Antibody Fv designs against a RelE/ParE family toxin

The target is a type II toxin-antitoxin system RelE/ParE family toxin from Chitinophagaceae.

Target sequence: MIVRWSKRAQSELQLAYDYIKLDSSQNAEKVKDKLISRTETLAAFPEIYPLDKYKINNRGRYRAFVLYHYRISYKVMKDAVLIVRLRHTSMSPLSY

Starting Fv, with heavy (H:) and light (L:) chains each numbered sequentially: VH: EVQLVESGGGLVKPGGSLKLSCAASGFSVDEYMMSWVRQTPEKRLEWVAMIFEDTGKEYYPDSVKGRFTISRDNAKNTLYLQMSSLRSEDTAMYYCARGSVLKGLQYWGQGTLVTVSA VL: DIQMTQSPASQSASLGESVTITCLASQTVGKFLAWYQQKPGKSPQLLIYAADKLADGVPSRFSGSGSGTKFSFKISSLQAEDFVSYYCQQIYNNSITFGGGTKLEIK

Here is the predicted structure of the unmutated complex.
């Protein structure tokens, strides 16, 4: 099982990185590396985190976790885990 | 300095119960994946319990599922293994370990011996 | 349940030689494989994680390779302290499984 990032999630990671970098390039790198590293755990334990309550019509395949005030949402597929969203927790937790 | 110190091992009869403790220092037990791993007299290493740091999800192999329970007390910074319905094949040195899925079990205690014998 | 088949169970070698130990997983574990050294009377110590990453403080004569189902662990230029036991370990699919171990003996 592999971890894949949607185009939207990749863009959201870049935006988070750029925002943190305004204060500290070193902290931006550390947070990015830890977020990516935590998603690698999902390949081994795809169901470690709870179902995403913000996913409309969730049939048990969408899950989410929070790290460094970012909510990362992902979809469990047969041969992959797809990272679908990455949003700061201070943003509205809109349904998707 | 990371330290893990197991205690609570001893001699117990088949069908008995025993609770192991792992006192942690240098980190908080809810910050990392924590595990119990045992080593049999034949030197086989067997994982027997795992608890994830942020969800508290517990995982067990079939050989101990329903008989062993991992737990933690964050106030005491201590990990526990409650063992019940003990069998002779549960005789082993029991290690507490800290790690992560990607980086493996980086820190191990020195172990506590559990002997299950009539 | 993922089975780990570690071979050989024992190996004799001389100082300065190289040895290779293998682990086969019954199904893919990706890169989630670690190698441990255990000295007599001591707890295991991590040498390699993520199949090929050296743990902090571990000498460069130790190395790992592989992914999926087949993994190798190599010790180059054997030192006297290396003649101890070695274990592979997977962490995948909600479980941890160790190989049966390899005892390395001085020839």
């Amino acid at each position: 099982m592999i971890v894949r990032w949607s185009k939207r999630a990749q863009s959201e990671l870049q935006l988070a990185y750029d925002y943190i970098k305004l204060d500290s390039s070193q902290n931006a790198e550390k947070v990015k590396d830890k977020l990516i590293s935590r998603t690698e755990t999902l390949a081994a334990f795809p169901e470690i985190y709870p179902l995403d309550k913000y996913k409309i019509n969730n049939r048990g395949r969408y899950r989410a976790f929070v790290l460094y005030h970012y909510r990362i949402s992902y979809k469990v597929m047969k041969d992959a885990v797809l990272i679908v969203r990455l949003r700061h927790t201070s943003m509205s937790p809109l349904s998707y | 300095e990371v330290q893990l110190v197991e205690s609570g091992g001893g001699l117990v009869k088949p069908g008995g119960s025993l609770k192991l403790s792992c006192a942690a220092s240098g980190f908080s037990v809810d910050e990392y994946m924590m595990s119990w791993v045992r080593q049999t007299p034949e030197k086989r290493l067997e994982w027997v319990a795992m608890i994830f740091e942020d969800t508290g999800k517990e995982y067990y192999p079939d050989s101990v599922k329903g008989r062993f329970t991992i737990s933690r007390d964050n106030a005491k910074n201590t990990l526990y293994l409650q063992m019940s319905s003990l069998r002779s094949e549960d005789t082993a040195m029991y290690y507490c370990a800290r790690g992560s899925v990607l980086k493996g079990l980086q820190y191990w205690g020195q172990g506590t011996l559990v002997t299950v014998s009539a | 349940d993922i089975q780990m088949t570690q071979s050989p169970a024992s190996q004799s070698a001389s100082l300065g030689e190289s040895v290779t130990i293998t682990c086969l997983a019954s199904q893919t574990v990706g890169k989630f494989l670690a190698w441990y050294q255990q000295k007599p009377g001591k707890s295991p110590q991590l040498l390699i994680y993520a199949a090929d990453k050296l743990a902090d403080g571990v000498p460069s004569r130790f190395s790992g390779s592989g992914s999926g189902t087949k993994f190798s662990f190599k010790i180059s230029s054997l030192q006297a302290e290396d003649f101890v036991s070695y274990y592979c370990q997977q962490i995948y699919n909600n479980s941890i499984t160790f190989g049966g171990g390899t005892k390395l003996e001085i020839k």

All structures here are predicted, and every verdict on binding is computed from them rather than measured.

The first candidate changes H:tyrosine 59 to valine and H:valine 101 to leucine, which is expected to hurt binding. Both original residues lie against target Phe45, and H:Val101 also meets target Thr41. The variant cannot be placed reliably on the target, and neither substitution can be blamed alone. The starting design stays.

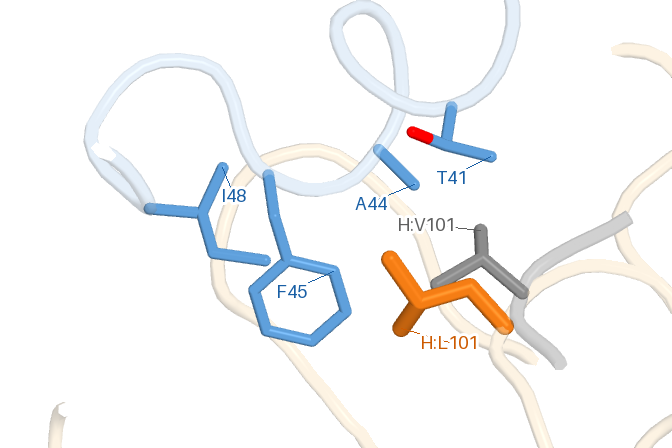
H:valine 101 to leucine, with the old side chain in gray, the new one in orange, and target Thr41, Ala44, Phe45 and Ile48 in blue. Dashes in these pictures mark polar contacts in a single prediction; some don't hold up in repeat predictions, and the text doesn't count them.

Changing only H:valine 101 to isoleucine is expected to make little difference. Isoleucine keeps valine's branch near the backbone and touches the same target residues, Thr41 and Phe45. The extra carbon appears to fit without adding much, and the substitution is not kept.

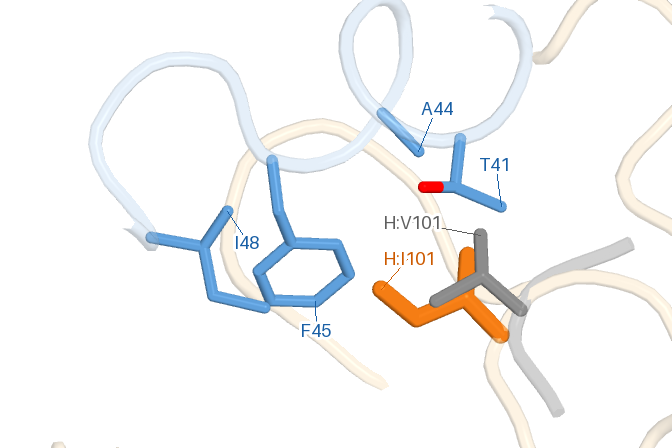
H:valine 101 to isoleucine, beside target Thr41, Ala44, Phe45 and Ile48.

The next candidate pairs H:leucine 102 to alanine with L:lysine 31 to asparagine, and predicted binding stays about level. H:Leu102 only grazes target Ser37 and Glu40, while alanine grazes those and Thr41. Neither light-chain residue makes a lasting contact. Both positions seem peripheral in this design, which remains unchanged.

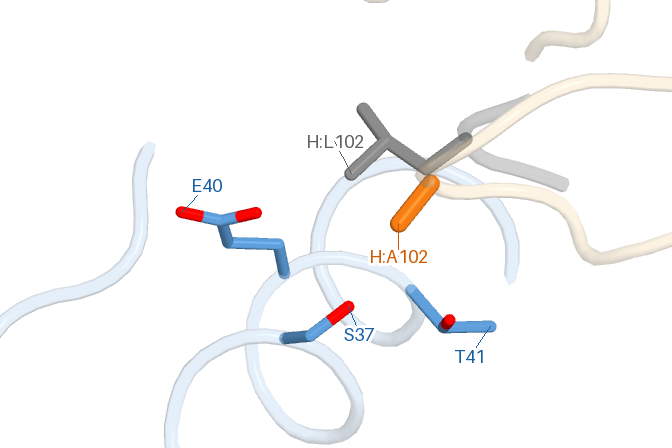
H:leucine 102 to alanine, near target Ser37, Glu40 and Thr41.

Substituting H:threonine 55 to tyrosine is expected to help greatly. Threonine rests against target Ile48 and Tyr49, whereas tyrosine reaches Tyr49, Pro50 and Phe65 and hydrogen bonds to the backbone of Val66. The likely advantage is a long ring that covers an aromatic and proline patch while offering a polar tip. Elsewhere, H:Leu102 settles against target Ser37, and H:Asp54 loses its salt bridge to target Arg38 and its contacts with Tyr49. This becomes the best design so far.

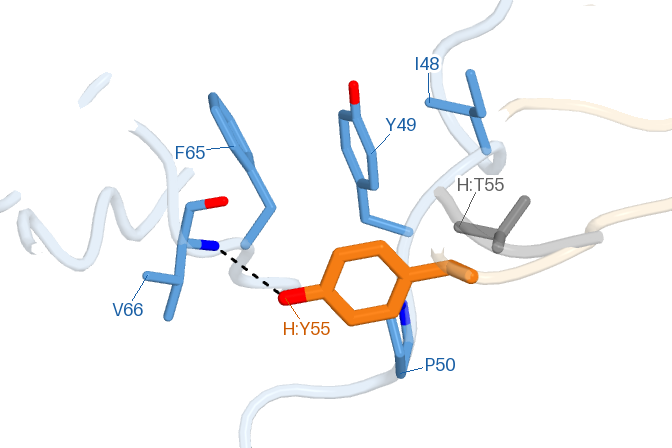
H:threonine 55 to tyrosine, among target Ile48, Tyr49, Pro50, Phe65 and Val66.

On that design, L:phenylalanine 32 to isoleucine together with L:tyrosine 92 to phenylalanine is expected to hurt badly. L:Phe32 had covered target Ala43 and Ala44, while L:Tyr92 touched Ala44 and hydrogen bonded to the backbone of target Met1. No dependable pose emerges for the variant. Losing a flat ring over the small alanines or losing the hydroxyl could be responsible, and both substitutions are dropped.

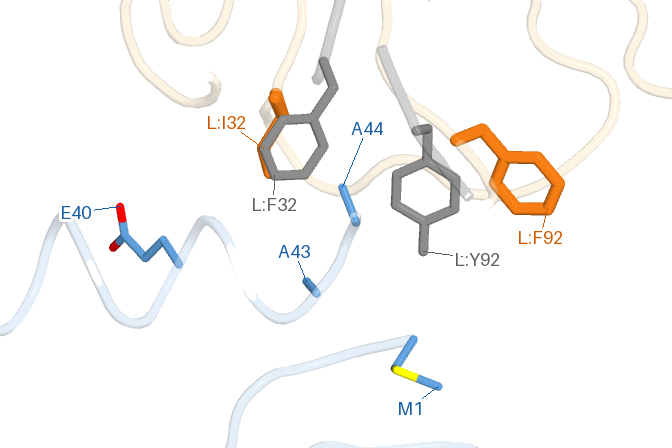
L:phenylalanine 32 to isoleucine and L:tyrosine 92 to phenylalanine, with target Met1, Glu40, Ala43 and Ala44.

Another candidate combines H:phenylalanine 52 to arginine with H:tyrosine 55 to leucine. It is expected to hurt severely and is set aside. H:Phe52 had packed against target Phe45 and Ile48, a nonpolar surface that probably suits a charge poorly. Leucine also lacks the ring and hydroxyl of H:Tyr55. The variant's placement is uncertain, so these explanations rest on the old contacts.

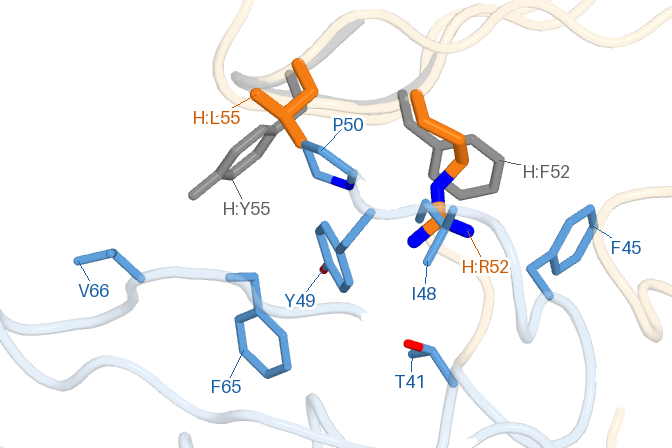
H:tyrosine 55 to leucine and H:phenylalanine 52 to arginine, laid onto the earlier design's pose near target Phe45, Ile48, Tyr49, Pro50 and Phe65.

Changing H:tyrosine 32 to proline and L:glycine 30 to glutamine is expected to help. Neither original residue holds a steady contact. Now L:Gln30 hydrogen bonds to the backbone of target Met1, and H:Pro32 brushes target Arg38. Nearby, H:Val29 gains a backbone hydrogen bond to target Arg38 and packing with Tyr68, and H:Asp30 meets target Lys34, although H:Glu53 loses its salt bridge to Arg38. Proline may reshape the first heavy-chain loop, but its share cannot be separated from glutamine's. Both are carried forward.

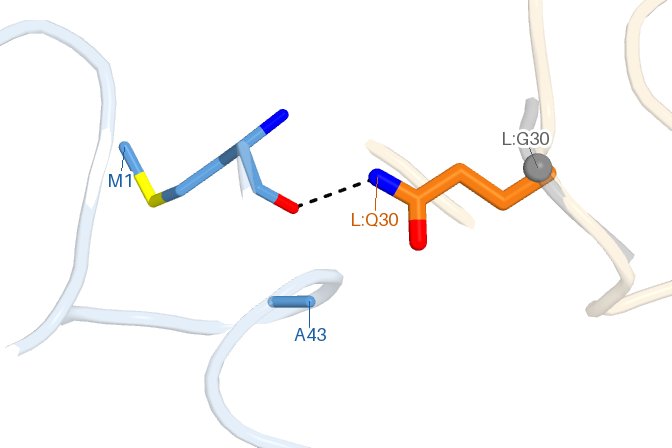
L:glycine 30 to glutamine, beside target Met1 and Ala43.

A single substitution, H:valine 29 to aspartate, is expected to hurt sharply and is not kept. The backbone hydrogen bond to target Arg38 survives, but packing against target Leu67 and Tyr68 disappears. H:Asp30 also loses a hydrogen bond to Tyr68, and L:Phe32 leaves target Thr41. This suggests that the patch needs a nonpolar partner, a role a carboxylate fills poorly.

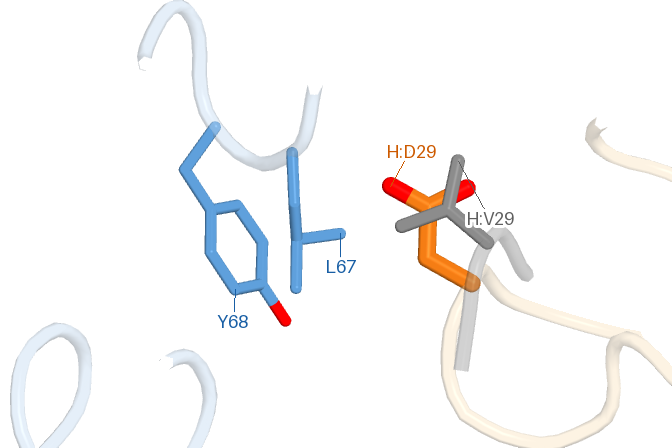
H:valine 29 to aspartate, facing target Leu67 and Tyr68.

Taken together, H:aspartate 30 to methionine and H:tyrosine 55 to leucine are expected to hurt a great deal. H:Asp30 had formed a salt bridge with target Lys34 and a hydrogen bond with Tyr68, which methionine is ill equipped to replace. Leucine again removes the ring that reached target Pro50 and Phe65. Without a trustworthy pose the new contacts are unknown, and the pair is discarded.

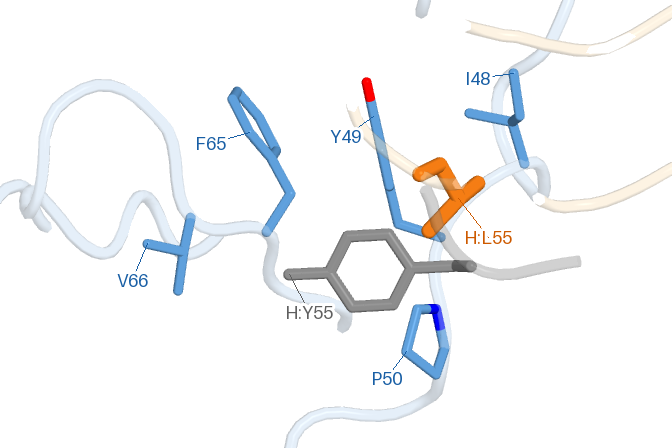
H:tyrosine 55 to leucine, with target Ile48, Tyr49, Pro50, Phe65 and Val66.

The next candidate joins H:valine 101 to isoleucine with L:leucine 33 to phenylalanine, a combination expected to help. The contacts do not explain why: H:Ile101 meets target Thr41 and Phe45 as valine did, and neither light-chain residue steadily touches the target. Isoleucine alone was neutral in the starting design, so the gain could come from L:Phe33, from the pairing or from the changed background. Both enter the best design so far.

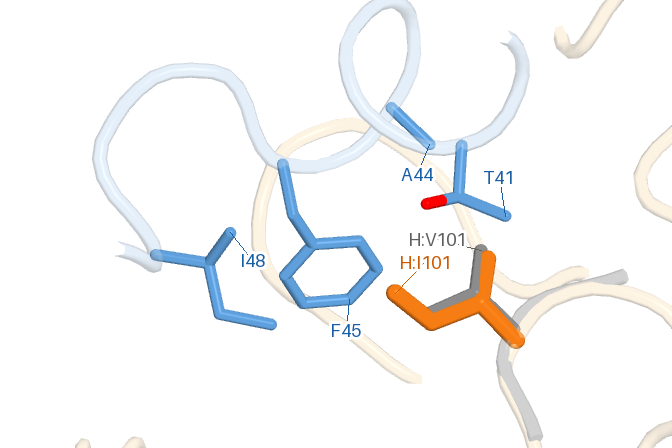
H:valine 101 to isoleucine, near target Thr41, Ala44, Phe45 and Ile48.

Changing H:tyrosine 59 to isoleucine is expected to hurt greatly. Isoleucine still touches target Phe45, but H:Phe52 no longer does. The H:Asp54 salt bridge to target Arg38, which had returned, is lost, as is the backbone hydrogen bond between L:Asn94 and target Ala44. New packing by H:Pro32 and L:Phe32 evidently does not compensate. The tyrosine may hold the surrounding loops in position, and it stays.

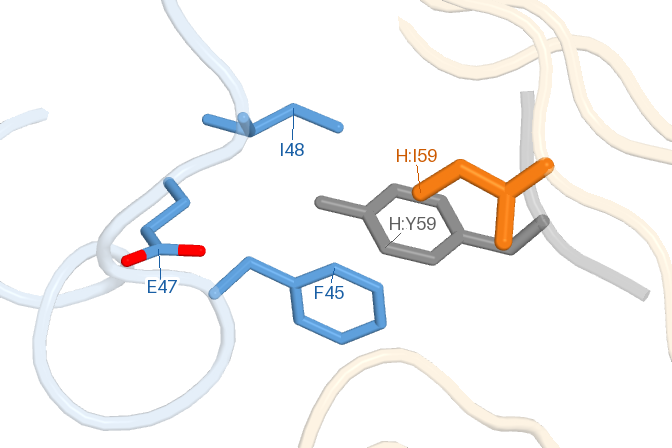
H:tyrosine 59 to isoleucine, beside target Phe45, Glu47 and Ile48.

With H:valine 29 to isoleucine and H:tyrosine 59 to leucine, the expected harm is large. Both positions keep their partners, and L:Phe32 gains target Ala43. However, H:Tyr55 loses target Phe65 and Val66, and L:Asn94 loses its backbone bond to target Ala44. The result fits a need for H:Tyr59, although H:Ile29 may contribute. Neither substitution is retained.

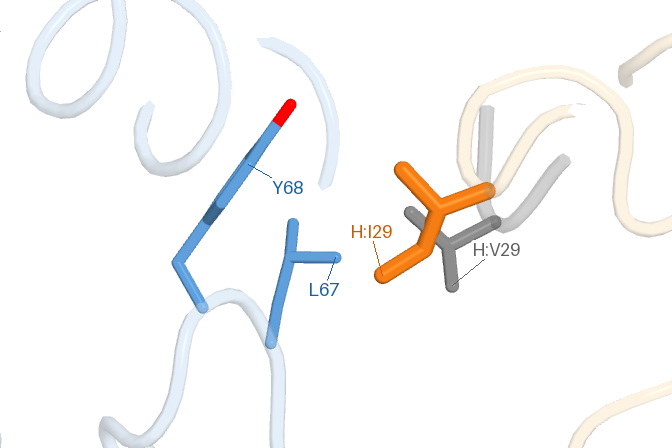
H:valine 29 to isoleucine, against target Leu67 and Tyr68.

Pairing H:tyrosine 55 to leucine with L:asparagine 94 to lysine is expected to hurt badly. H:Leu55 reaches only target Ile48 and Tyr49, as threonine once did. L:Lys94 merely skims target Ala44 and Phe45, where asparagine had a backbone hydrogen bond and packing. H:Asp54 loses its salt bridge, while H:Lys57 gains a bond to the backbone of target Glu47 but approaches the like charge of Arg63. Either substitution could account for the decline, and both are dropped.

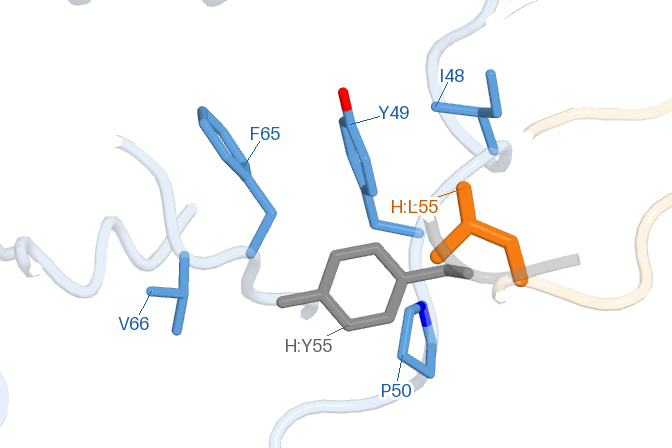
H:tyrosine 55 to leucine, among target Ile48, Tyr49, Pro50, Phe65 and Val66.

Substituting L:tyrosine 92 to serine is expected to neither help nor hurt appreciably. Tyrosine lies against target Ala43 and Ala44, and serine keeps only Ala44. The ring therefore seems dispensable here, though the best design so far keeps it.

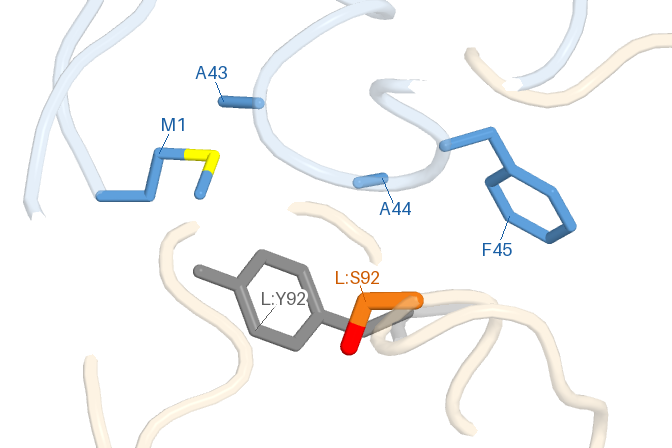
L:tyrosine 92 to serine, with target Met1, Ala43, Ala44 and Phe45.

At the same position, L:tyrosine 92 to leucine is expected to hurt severely and is not adopted. Leucine loses target Ala43 and hardly reaches Ala44, while L:Phe32 picks up target Glu40. Since serine is tolerated, the missing ring is an unlikely cause. Leucine's branched shape may fit poorly, or the site may prefer a side chain with a hydroxyl.

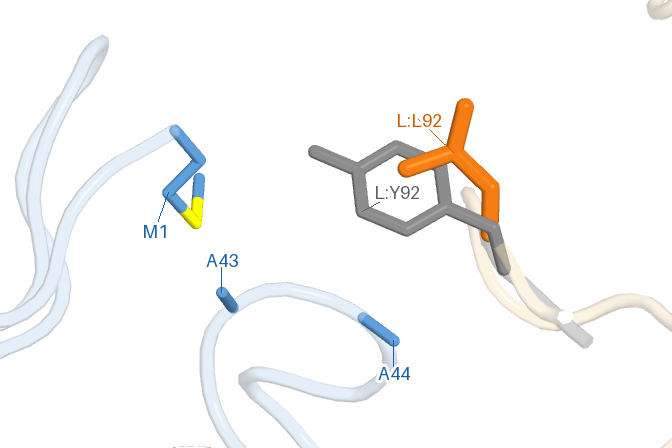
L:tyrosine 92 to leucine, near target Met1, Ala43 and Ala44.

The best design overall carries H:Pro32, H:Tyr55, H:Ile101, L:Gln30 and L:Phe33. Its modelled interface is confident, and it is predicted to bind far better than the start.

Final sequences: VH: EVQLVESGGGLVKPGGSLKLSCAASGFSVDEPMMSWVRQTPEKRLEWVAMIFEDYGKEYYPDSVKGRFTISRDNAKNTLYLQMSSLRSEDTAMYYCARGSILKGLQYWGQGTLVTVSA VL: DIQMTQSPASQSASLGESVTITCLASQTVQKFFAWYQQKPGKSPQLLIYAADKLADGVPSRFSGSGSGTKFSFKISSLQAEDFVSYYCQQIYNNSITFGGGTKLEIK

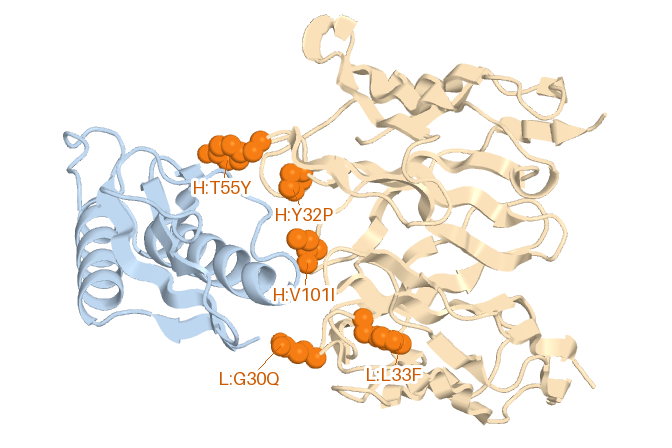
The whole final complex, with the target in pale blue, the binder in pale orange and the side chains that differ from the start as orange spheres.

The predictions favor a binder that surrounds target Phe45 with aromatic and nonpolar side chains: H:Met50, H:Phe52, H:Tyr59, L:Ile91 and H:Ile101 or H:Val101. The clearest single gain is H:Tyr55, spanning target Tyr49, Pro50 and Phe65 and bonding to the backbone of Val66. Nonpolar H:Val29 suits target Leu67 and Tyr68, while acidic H:Asp30 and H:Asp54 pair with target Lys34 and Arg38. On the light chain, L:Phe32 and L:Tyr92 cover the surface around target Ala44, L:Asn93 and L:Asn94 bond to its backbone, and L:Gln30 reaches target Met1. H:Pro32 with L:Gln30, and H:Ile101 with L:Phe33, are favored only as pairs.

The predictions argue against aspartate in place of H:Val29, branched aliphatic residues in place of H:Tyr59, and leucine in place of L:Tyr92, where serine is tolerated. Every candidate with H:Leu55 also fares much worse, though always alongside another substitution. Replacements of H:Asp30, H:Phe52, L:Phe32 and L:Asn94 likewise fare poorly in pairs, so keeping those residues is the cautious choice.